The target is a CRM domain-containing protein from Archaea.

Target sequence: MMDKVVLGRLALDIPVSVQVGKNGISDALLKELGILLKKRKLIKVRLLRSFLGTSEKKETIEHLATVTQSQVVFARGNTFALYREKL

Starting binder sequence: SEEEEELRRLIRRFLKSAQFAKRYKPSPKTLRMFLASFRRALRSLAEGSKLAKVLLSEAKAFAKAISSITNAEEMLRRLISFFRALEKAAENQ

Co-folded model of the target and the binder:
């Protein structure tokens, strides 16, 4: 297993792969996240202002990590990174 | 014990997540995958905890009980109720 601190540092250098906007969380978003995590293991997500006006940031990040079976390894501002090794 | 604390945290995390899911009305397929994720995490704990083994057995039975439910709102209500019951069971240990 890779160290969470190392993964958080790596996440600084990758581009945002997924944005969550006015359409919010949906089955389609969760499917996209699952596909990307399976393929890349480490992805970066941004919560757009259009989403944040109606939802709490911390709860959203925790929920997305839980439902995708991933770890939050980086969170700063409205951007966070999810990591899933295999579980 | 630390293992029982980790089990309680896992249950609370999934309960919070199930309650959050009310906001976007996930499909029955998504909810079944959510329960499968919980069972996988619980299996990881079951090697070191008799309580986790018992709860894993209960989660397996619950998965069978909801397998025929097609209404997502009913399935989510059942999931939340299930996680609340597990939370109580884990606190009484």
């Amino acid at each position: 297993m890779m160290d969470k601190v190392v993964l958080g540092r790596l996440a600084l250098d990758i581009p945002v792969s997924v944005q969550v906007g006015k359409n919010g969380i949906s089955d389609a978003l969760l499917k996209e996240l699952g596909i990307l995590l399976k393929k890349r293991k480490l992805i970066k997500v941004r919560l757009l202002r259009s989403f944040l006006g109606t939802s709490e940031k911390k709860e959203t990040i925790e929920h997305l990590a839980t439902v995708t079976q991933s770890q939050v390894v980086f969170a700063r501002g409205n951007t966070f990174a999810l990591y899933r090794e295999k579980l | 014990s630390e293992e029982e604390e980790e089990l309680r945290r896992l249950i609370r995390r999934f309960l919070k997540s199930a309650q959050f899911a009310k906001r976007y009305k996930p499909s029955p397929k998504t909810l079944r995958m959510f329960l499968a994720s919980f069972r996988r995490a619980l299996r990881s704990l079951a090697e070191g905890s008799k309580l986790a083994k018992v709860l894993l057995s209960e989660a397996k039975a619950f998965a069978k009980a909801i397998s025929s439910i097609t209404n997502a709102e009913e399935m989510l209500r059942r999931l939340i109720s299930f996680f609340r019951a597990l939370e109580k069971a884990a606190e009484n240990q």

All structures and outcomes here are computed predictions, and none has been tested by measuring binding.

The first candidate changes the binder's Arg13 to Asn, Ala21 to Asp, Ser27 to His and Phe34 to Gln. Arg13 and Ala21 graze the target's Thr66 and His63, respectively, Ser27 hydrogen-bonds to target Asp27, and Phe34 rests against target Val67. The modelled interaction gets much weaker, and the starting design remains the running best. No reliable binding geometry emerges, possibly because a small hydrogen-bond donor and a hydrophobic contact go together.

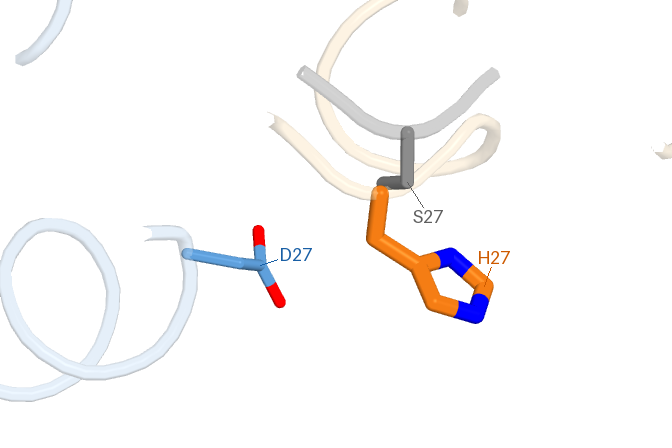
Ser27 to His near target Asp27, with the old side chain gray, the new one orange and target residues blue. Here and below, any dashes link polar atoms that lie close in one sampled model; some don't hold up in repeat predictions, and the text doesn't count them.

Next, Arg23 to Glu is paired with Thr30 to Asp. Arg23 forms a salt bridge with target Glu59, and Thr30, in the binder's second helix, hydrogen-bonds to target Asp27. The modelled interaction weakens sharply, and both substitutions are dropped. The binder's placement is uncertain, but each new carboxylate would face an acidic partner, making repulsion a likely cause.

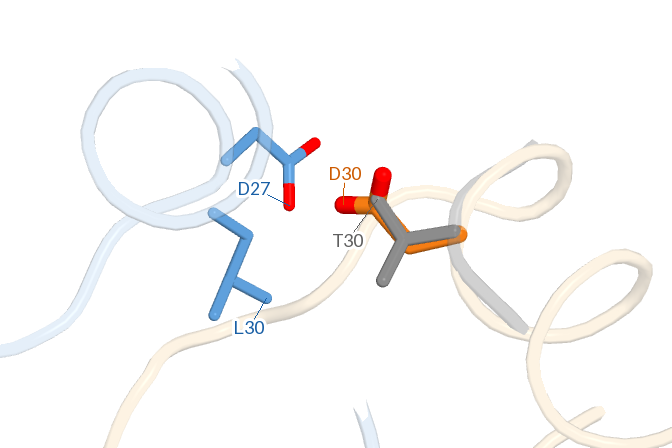
Thr30 to Asp, overlaid on the earlier pose, with target Asp27 and Leu30.

Phe38 to Tyr and Ala41 to Val alter second-helix residues that have no lasting contact with the target. The modelled interaction gets stronger, and this candidate becomes the running best. Tyr38 still makes no regular contact, while Val41 just reaches target Gln69. The larger valine may extend the interface, though neither substitution can be credited separately.

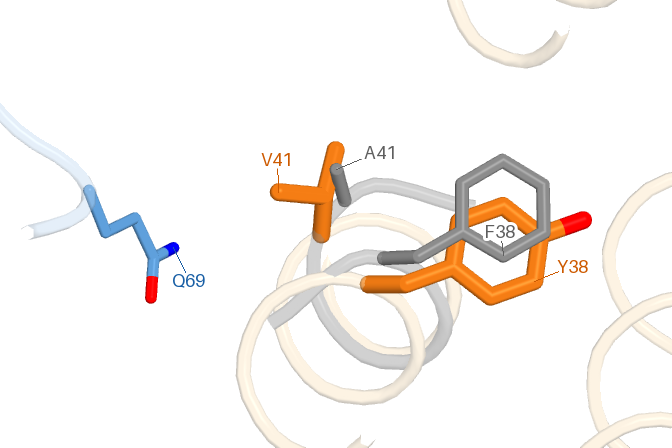
Ala41 to Val and Phe38 to Tyr, with target Gln69.

In the first helix, a candidate combines Arg13 to Ser, Phe14 to His and Ser17 to Val. All three original residues touch target Thr66, Arg13 only lightly, and Ser17 also hydrogen-bonds to target His63. The result is a far weaker modelled interaction, and the candidate is discarded. It has no dependable pose; valine's lack of a hydroxyl and histidine's greater polarity may both contribute.

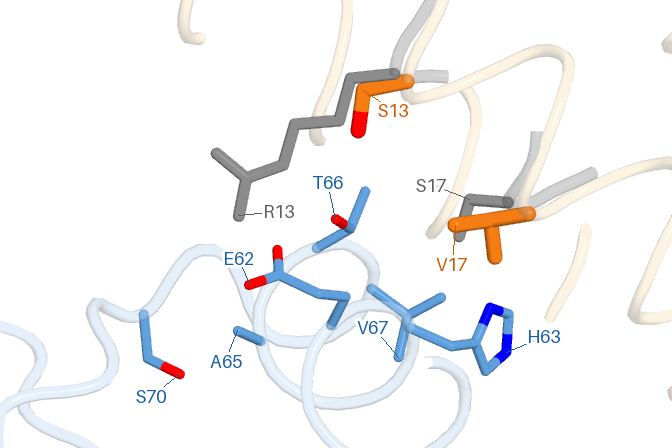
Ser17 to Val and Arg13 to Ser, overlaid on the earlier pose, near target His63 and Thr66.

Phe14 to Ile, Ala21 to Phe and Arg23 to Ile act on residues that meet the target's Thr66, His63 and Glu59, respectively. Again the modelled interaction is much weaker, so the running best stands. The model cannot settle on a complex. Isoleucine cannot form a salt bridge, and a ring at position 21 may crowd the target's histidine.

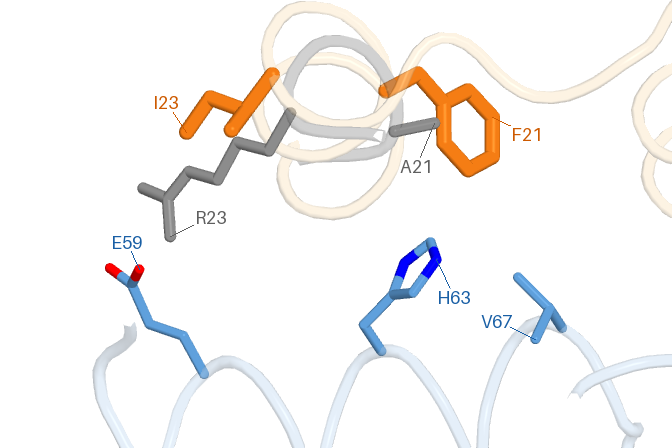
Arg23 to Ile and Ala21 to Phe, overlaid on the earlier pose, with target Glu59, His63 and Val67.

Another candidate carries Tyr24 to Asn, Arg40 to Glu and Phe83 to Ala. Tyr24 lies against target Ile25, Leu30 and His63, hydrogen-bonding to the last. Arg40 touches target Gln69 and Leu87, while Phe83 sits outside the interface. The modelled interaction loses much of its strength, and none is kept. With no trustworthy pose, one can only infer that asparagine covers too little hydrophobic surface, or that the charge reversal or a loosened binder core does harm.

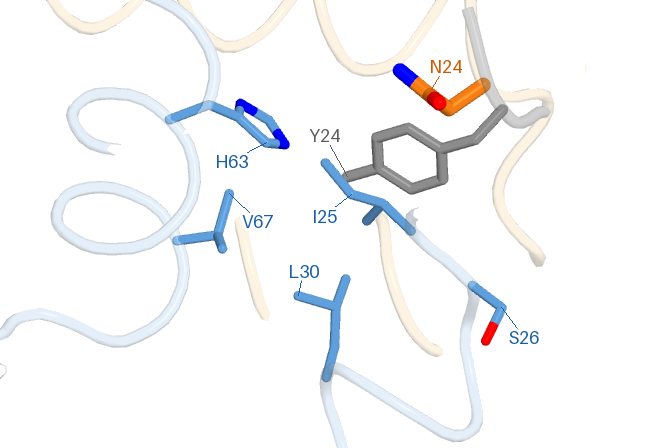
Tyr24 to Asn, overlaid on the earlier pose, near target Ile25, Leu30 and His63.

Arg13 to Tyr, Phe20 to Gln, Ala21 to Leu and Phe34 to Ile come together. Phe20 nestles among target Ile25, Glu59, Thr60 and His63; the other three touch target Thr66, His63 and Val67, respectively. This set is rejected, with a far weaker modelled interaction. Its docking is unresolved, and exchanging the well-surrounded Phe20 ring for a polar amide is one plausible cause.

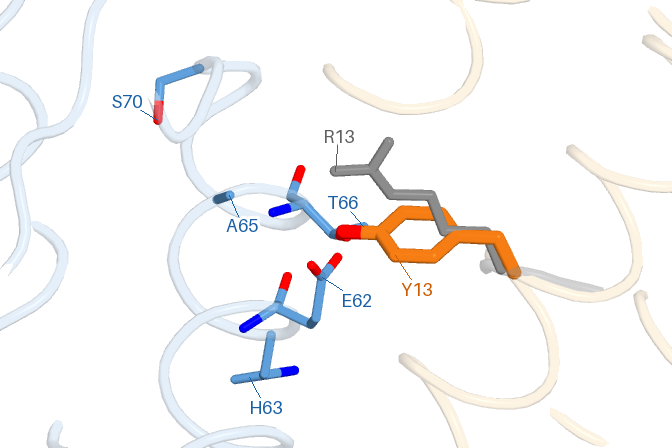
Arg13 to Tyr, overlaid on the earlier pose, near target Glu62 and Thr66.

Ser17 to Ile, Ala21 to Met and Arg23 to Met place hydrophobic side chains where the first two residues meet target His63 and the third pairs with target Glu59. The modelled interaction weakens greatly, leaving the running best unchanged. No convincing complex forms, perhaps because added bulk cannot replace a hydrogen bond and a salt bridge.

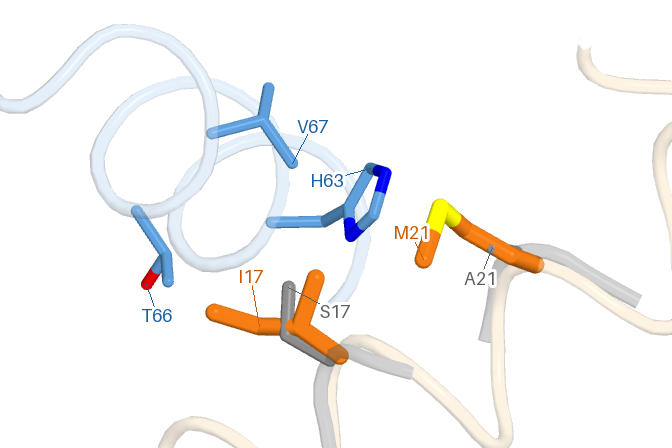
Ser17 to Ile and Ala21 to Met, overlaid on the earlier pose, with target His63, Thr66 and Val67.

The next substitutions are Ala21 to His, Arg23 to His, Tyr24 to Arg and Phe34 to Leu. The original residues contact the target at His63, Glu59, the Ile25 and Leu30 patch, and Val67, respectively. A much weaker modelled interaction rules the candidate out. Its orientation is undetermined, although a charged arginine would probably suit that hydrophobic patch poorly.

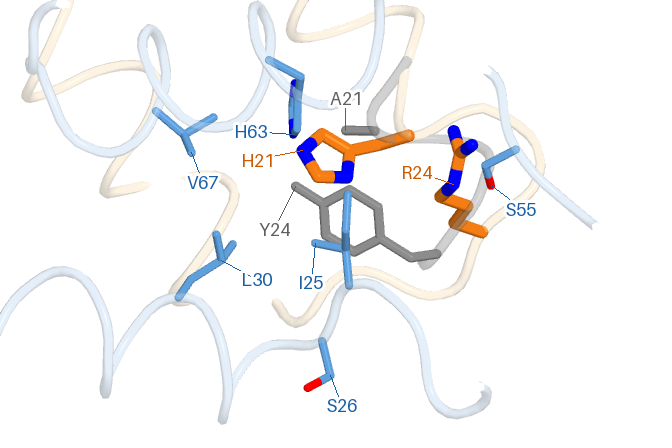
Tyr24 to Arg and Ala21 to His, overlaid on the earlier pose, near target Ile25, Leu30 and His63.

Phe20 to Ile and Arg40 to Gln change the ring between target Ile25 and His63 and the long side chain reaching target Gln69 and Leu87. The modelled interaction becomes far weaker, and both are set aside. The predicted arrangement is unreliable. Isoleucine is hydrophobic but may not fill the space of a flat ring, and losing the arginine could also matter.

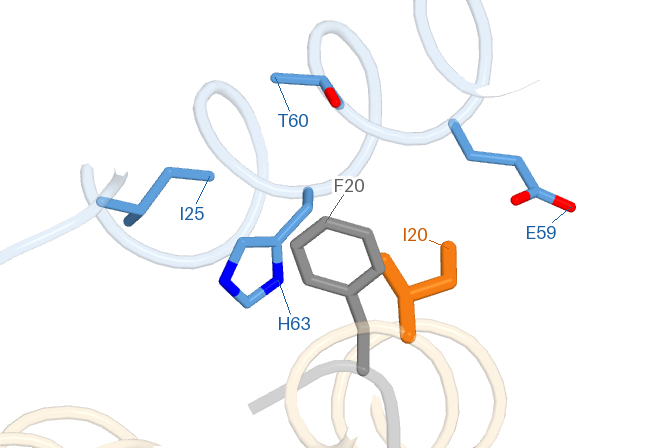
Phe20 to Ile, with target Ile25, Glu59, Thr60 and His63.

Arg13 to Tyr returns alongside Ser17 to Leu and Thr30 to Lys. Arg13 brushes target Thr66, while Ser17 and Thr30 hydrogen-bond to target His63 and Asp27. The running best holds, as the modelled interaction weakens drastically. No clear binding mode remains. Lysine complements aspartate in charge, but these close polar contacts may need short side chains.

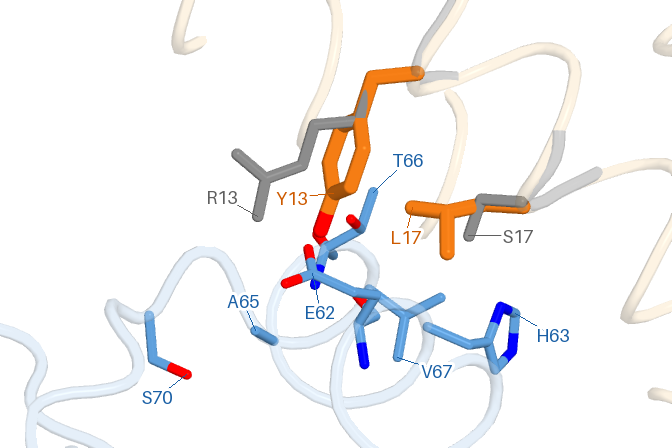
Ser17 to Leu and Arg13 to Tyr, overlaid on the earlier pose, near target His63 and Thr66.

Ser17 to Gly, Phe20 to Met and Phe34 to Tyr alter two neighbours of target His63 and the ring against target Val67. The modelled interaction is much weaker, and the set is abandoned. The binder finds no well-defined position. Glycine lacks a hydroxyl and tends to destabilize helices, while flexible methionine may replace a ring poorly.

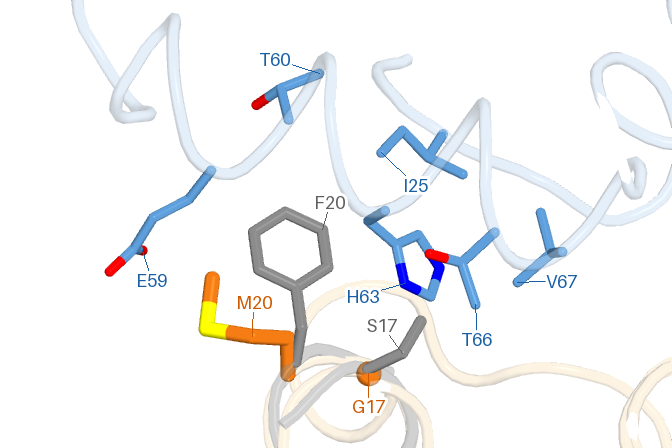
Phe20 to Met and Ser17 to Gly, overlaid on the earlier pose, near target Ile25 and His63.

Phe34 to Tyr now appears with Met33 to Ser and Ser67 to Lys. Of these binder residues, only Phe34 consistently touches the target, at Val67. Here the modelled interaction strengthens, and all three enter the running best. Tyr34 keeps that contact and the other two gain none, so the contacts do not explain the improvement. Since tyrosine is tolerated, the previous loss probably arose at position 17 or 20.

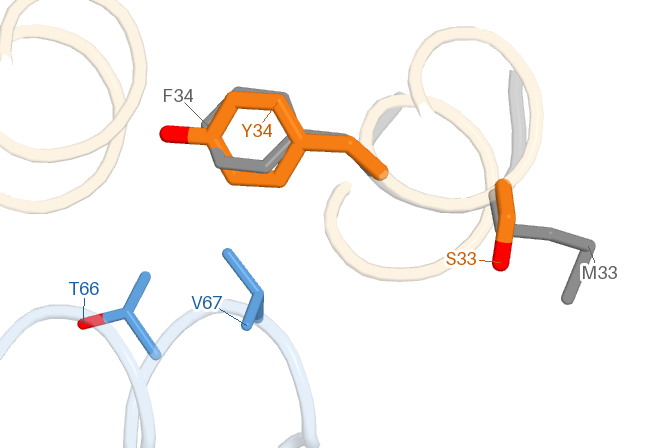
Phe34 to Tyr and Met33 to Ser, with target Thr66 and Val67.

The following candidate has Glu3 to Ala, Gln19 to Arg, Tyr24 to Phe and Ser37 to Ile. Glu3 and Gln19 lack persistent target contacts. Tyr24 touches target Ile25, Leu30 and His63, with a hydrogen bond to the histidine; Ser37 touches target Gln69 and hydrogen-bonds to the backbone of target Val67. The modelled interaction gets stronger, making this the running best.

Phe24 now lies against target Gly24, Ile25 and Phe51, and Ile37 against target Val67 and Gln69, while Ala3 and Arg19 make no regular contact. Arg13 gains a hydrogen bond to target Thr66, and Arg23 trades its salt bridge for a hydrogen bond to the backbone of target Thr54. Better hydrophobic packing may outweigh the lost polar contacts, though no substitution is isolated.

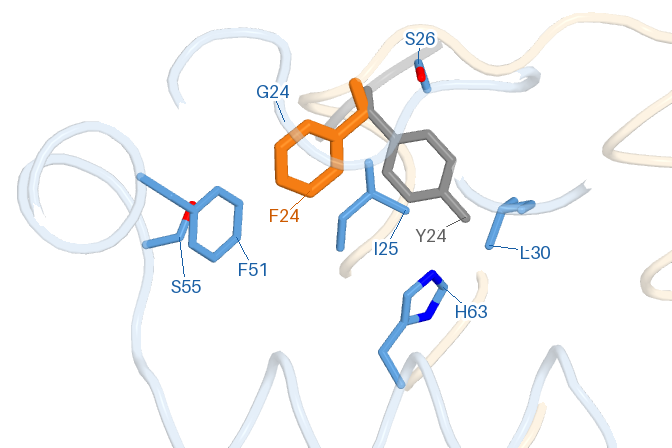
Tyr24 to Phe, with target residues including Gly24, Ile25, Phe51 and His63.

Thr30 to Met changes a hydrogen-bond partner of target Asp27, and Ala89 to Ile changes a residue outside the interface. The modelled interaction weakens considerably, and neither is retained. Met30 touches target Ser26, Asp27 and Leu30 without the hydrogen bond, and Ile89 gains no contact. Phe20 loses target Ile25 and Phe24 loses target Gly24, suggesting that extra bulk shifts the binder.

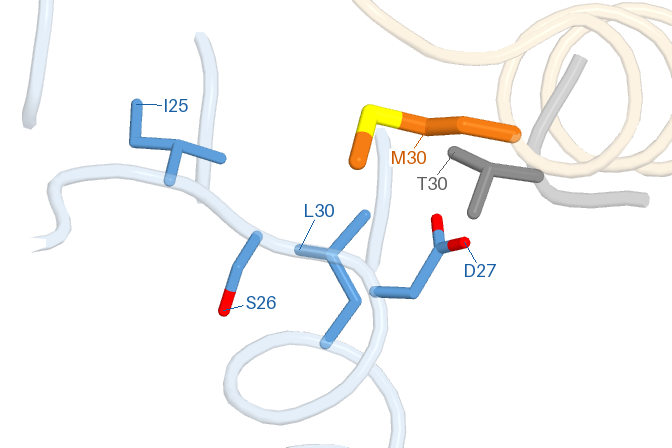
Thr30 to Met, with target Ile25, Ser26, Asp27 and Leu30.

Arg40 to Glu is combined with Val54 to Gly. Arg40 lies along target Gln69 and hydrogen-bonds to it; Val54, in the third helix, has no stable target contact. With a far weaker modelled interaction, the pair is rejected. Glu40 only skims the glutamine, and Arg23 loses its bond to target Thr54. Shorter reach may be responsible, but Gly54, still outside the interface, could also destabilize its helix.

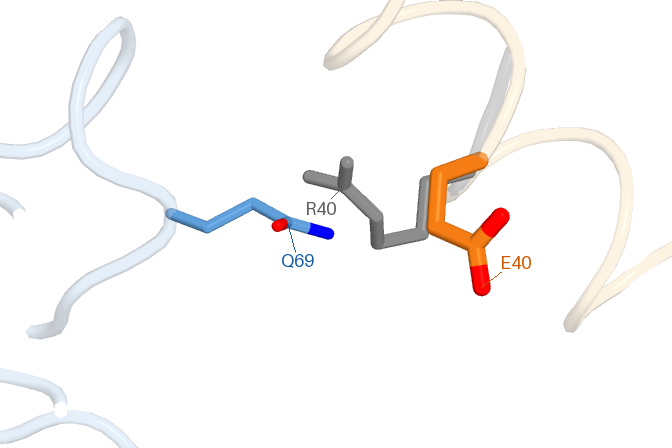
Arg40 to Glu, with target Gln69.

Ile11 to Met and Ser44 to Thr involve residues with no sustained target contact. The modelled interaction gets much weaker, and the running best stays. Neither new residue engages the target, yet Phe20 loses target Ile25, and Arg23 and Arg40 lose their hydrogen bonds. Altered packing within the binder may be the indirect cause.

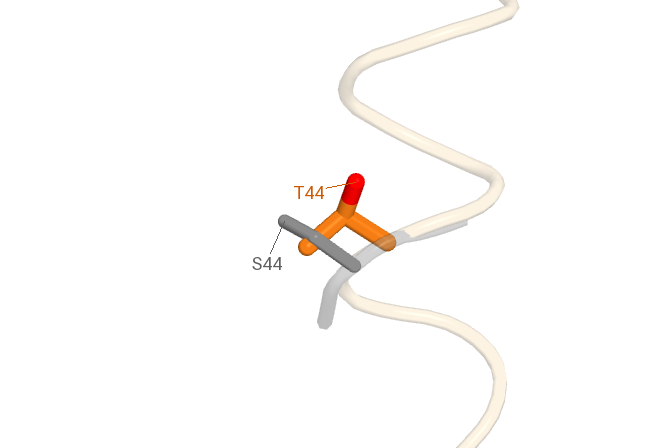
Ser44 to Thr, with no target residue close enough to be drawn.

The best design overall carries Glu3 to Ala, Gln19 to Arg, Tyr24 to Phe, Met33 to Ser, Ser37 to Ile, Phe38 to Tyr, Ala41 to Val and Ser67 to Lys, together with Phe34 to Tyr. Its interface is confidently predicted, and its modelled interaction is far stronger than at the start.

Final sequence: SEAEEELRRLIRRFLKSARFAKRFKPSPKTLRSYLAIYRRVLRSLAEGSKLAKVLLSEAKAFAKAIKSITNAEEMLRRLISFFRALEKAAENQ

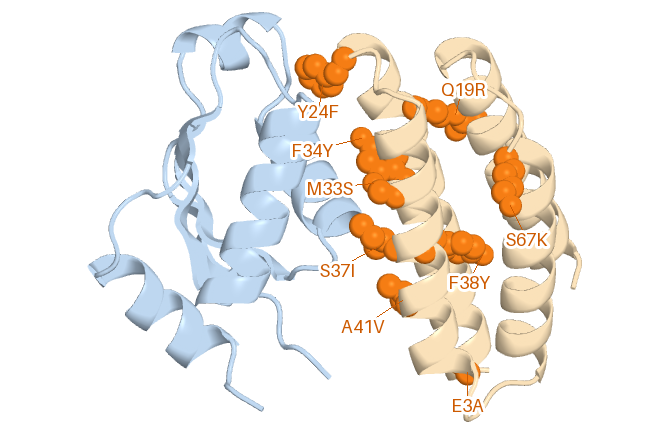
The final complex, with the target pale blue, the binder pale orange and side chains that differ from the start as orange spheres.

The predictions favor aromatic rings at binder positions 20, 24 and 34, covering the target surface around Ile25, Phe51, His63 and Val67. Phe14 against target Thr66, and Ile37 and Val41 near target Gln69, extend the hydrophobic contact. Small hydroxyl-bearing residues suit position 17, facing target His63, and positions 27 and 30, facing target Asp27. Long basic side chains complete the interface: Arg13, Lys16, Arg23 and Arg40 reach target Thr66, Glu62, the Thr54 backbone and Gln69, respectively.

Although the substitutions always came in groups, the predictions argue against acidic residues at 23, 30 and 40, bulk at 17, 21 and 30, and loss of the rings at 20, 24 and 34. Even conservative substitutions outside the interface can weaken the modelled interaction.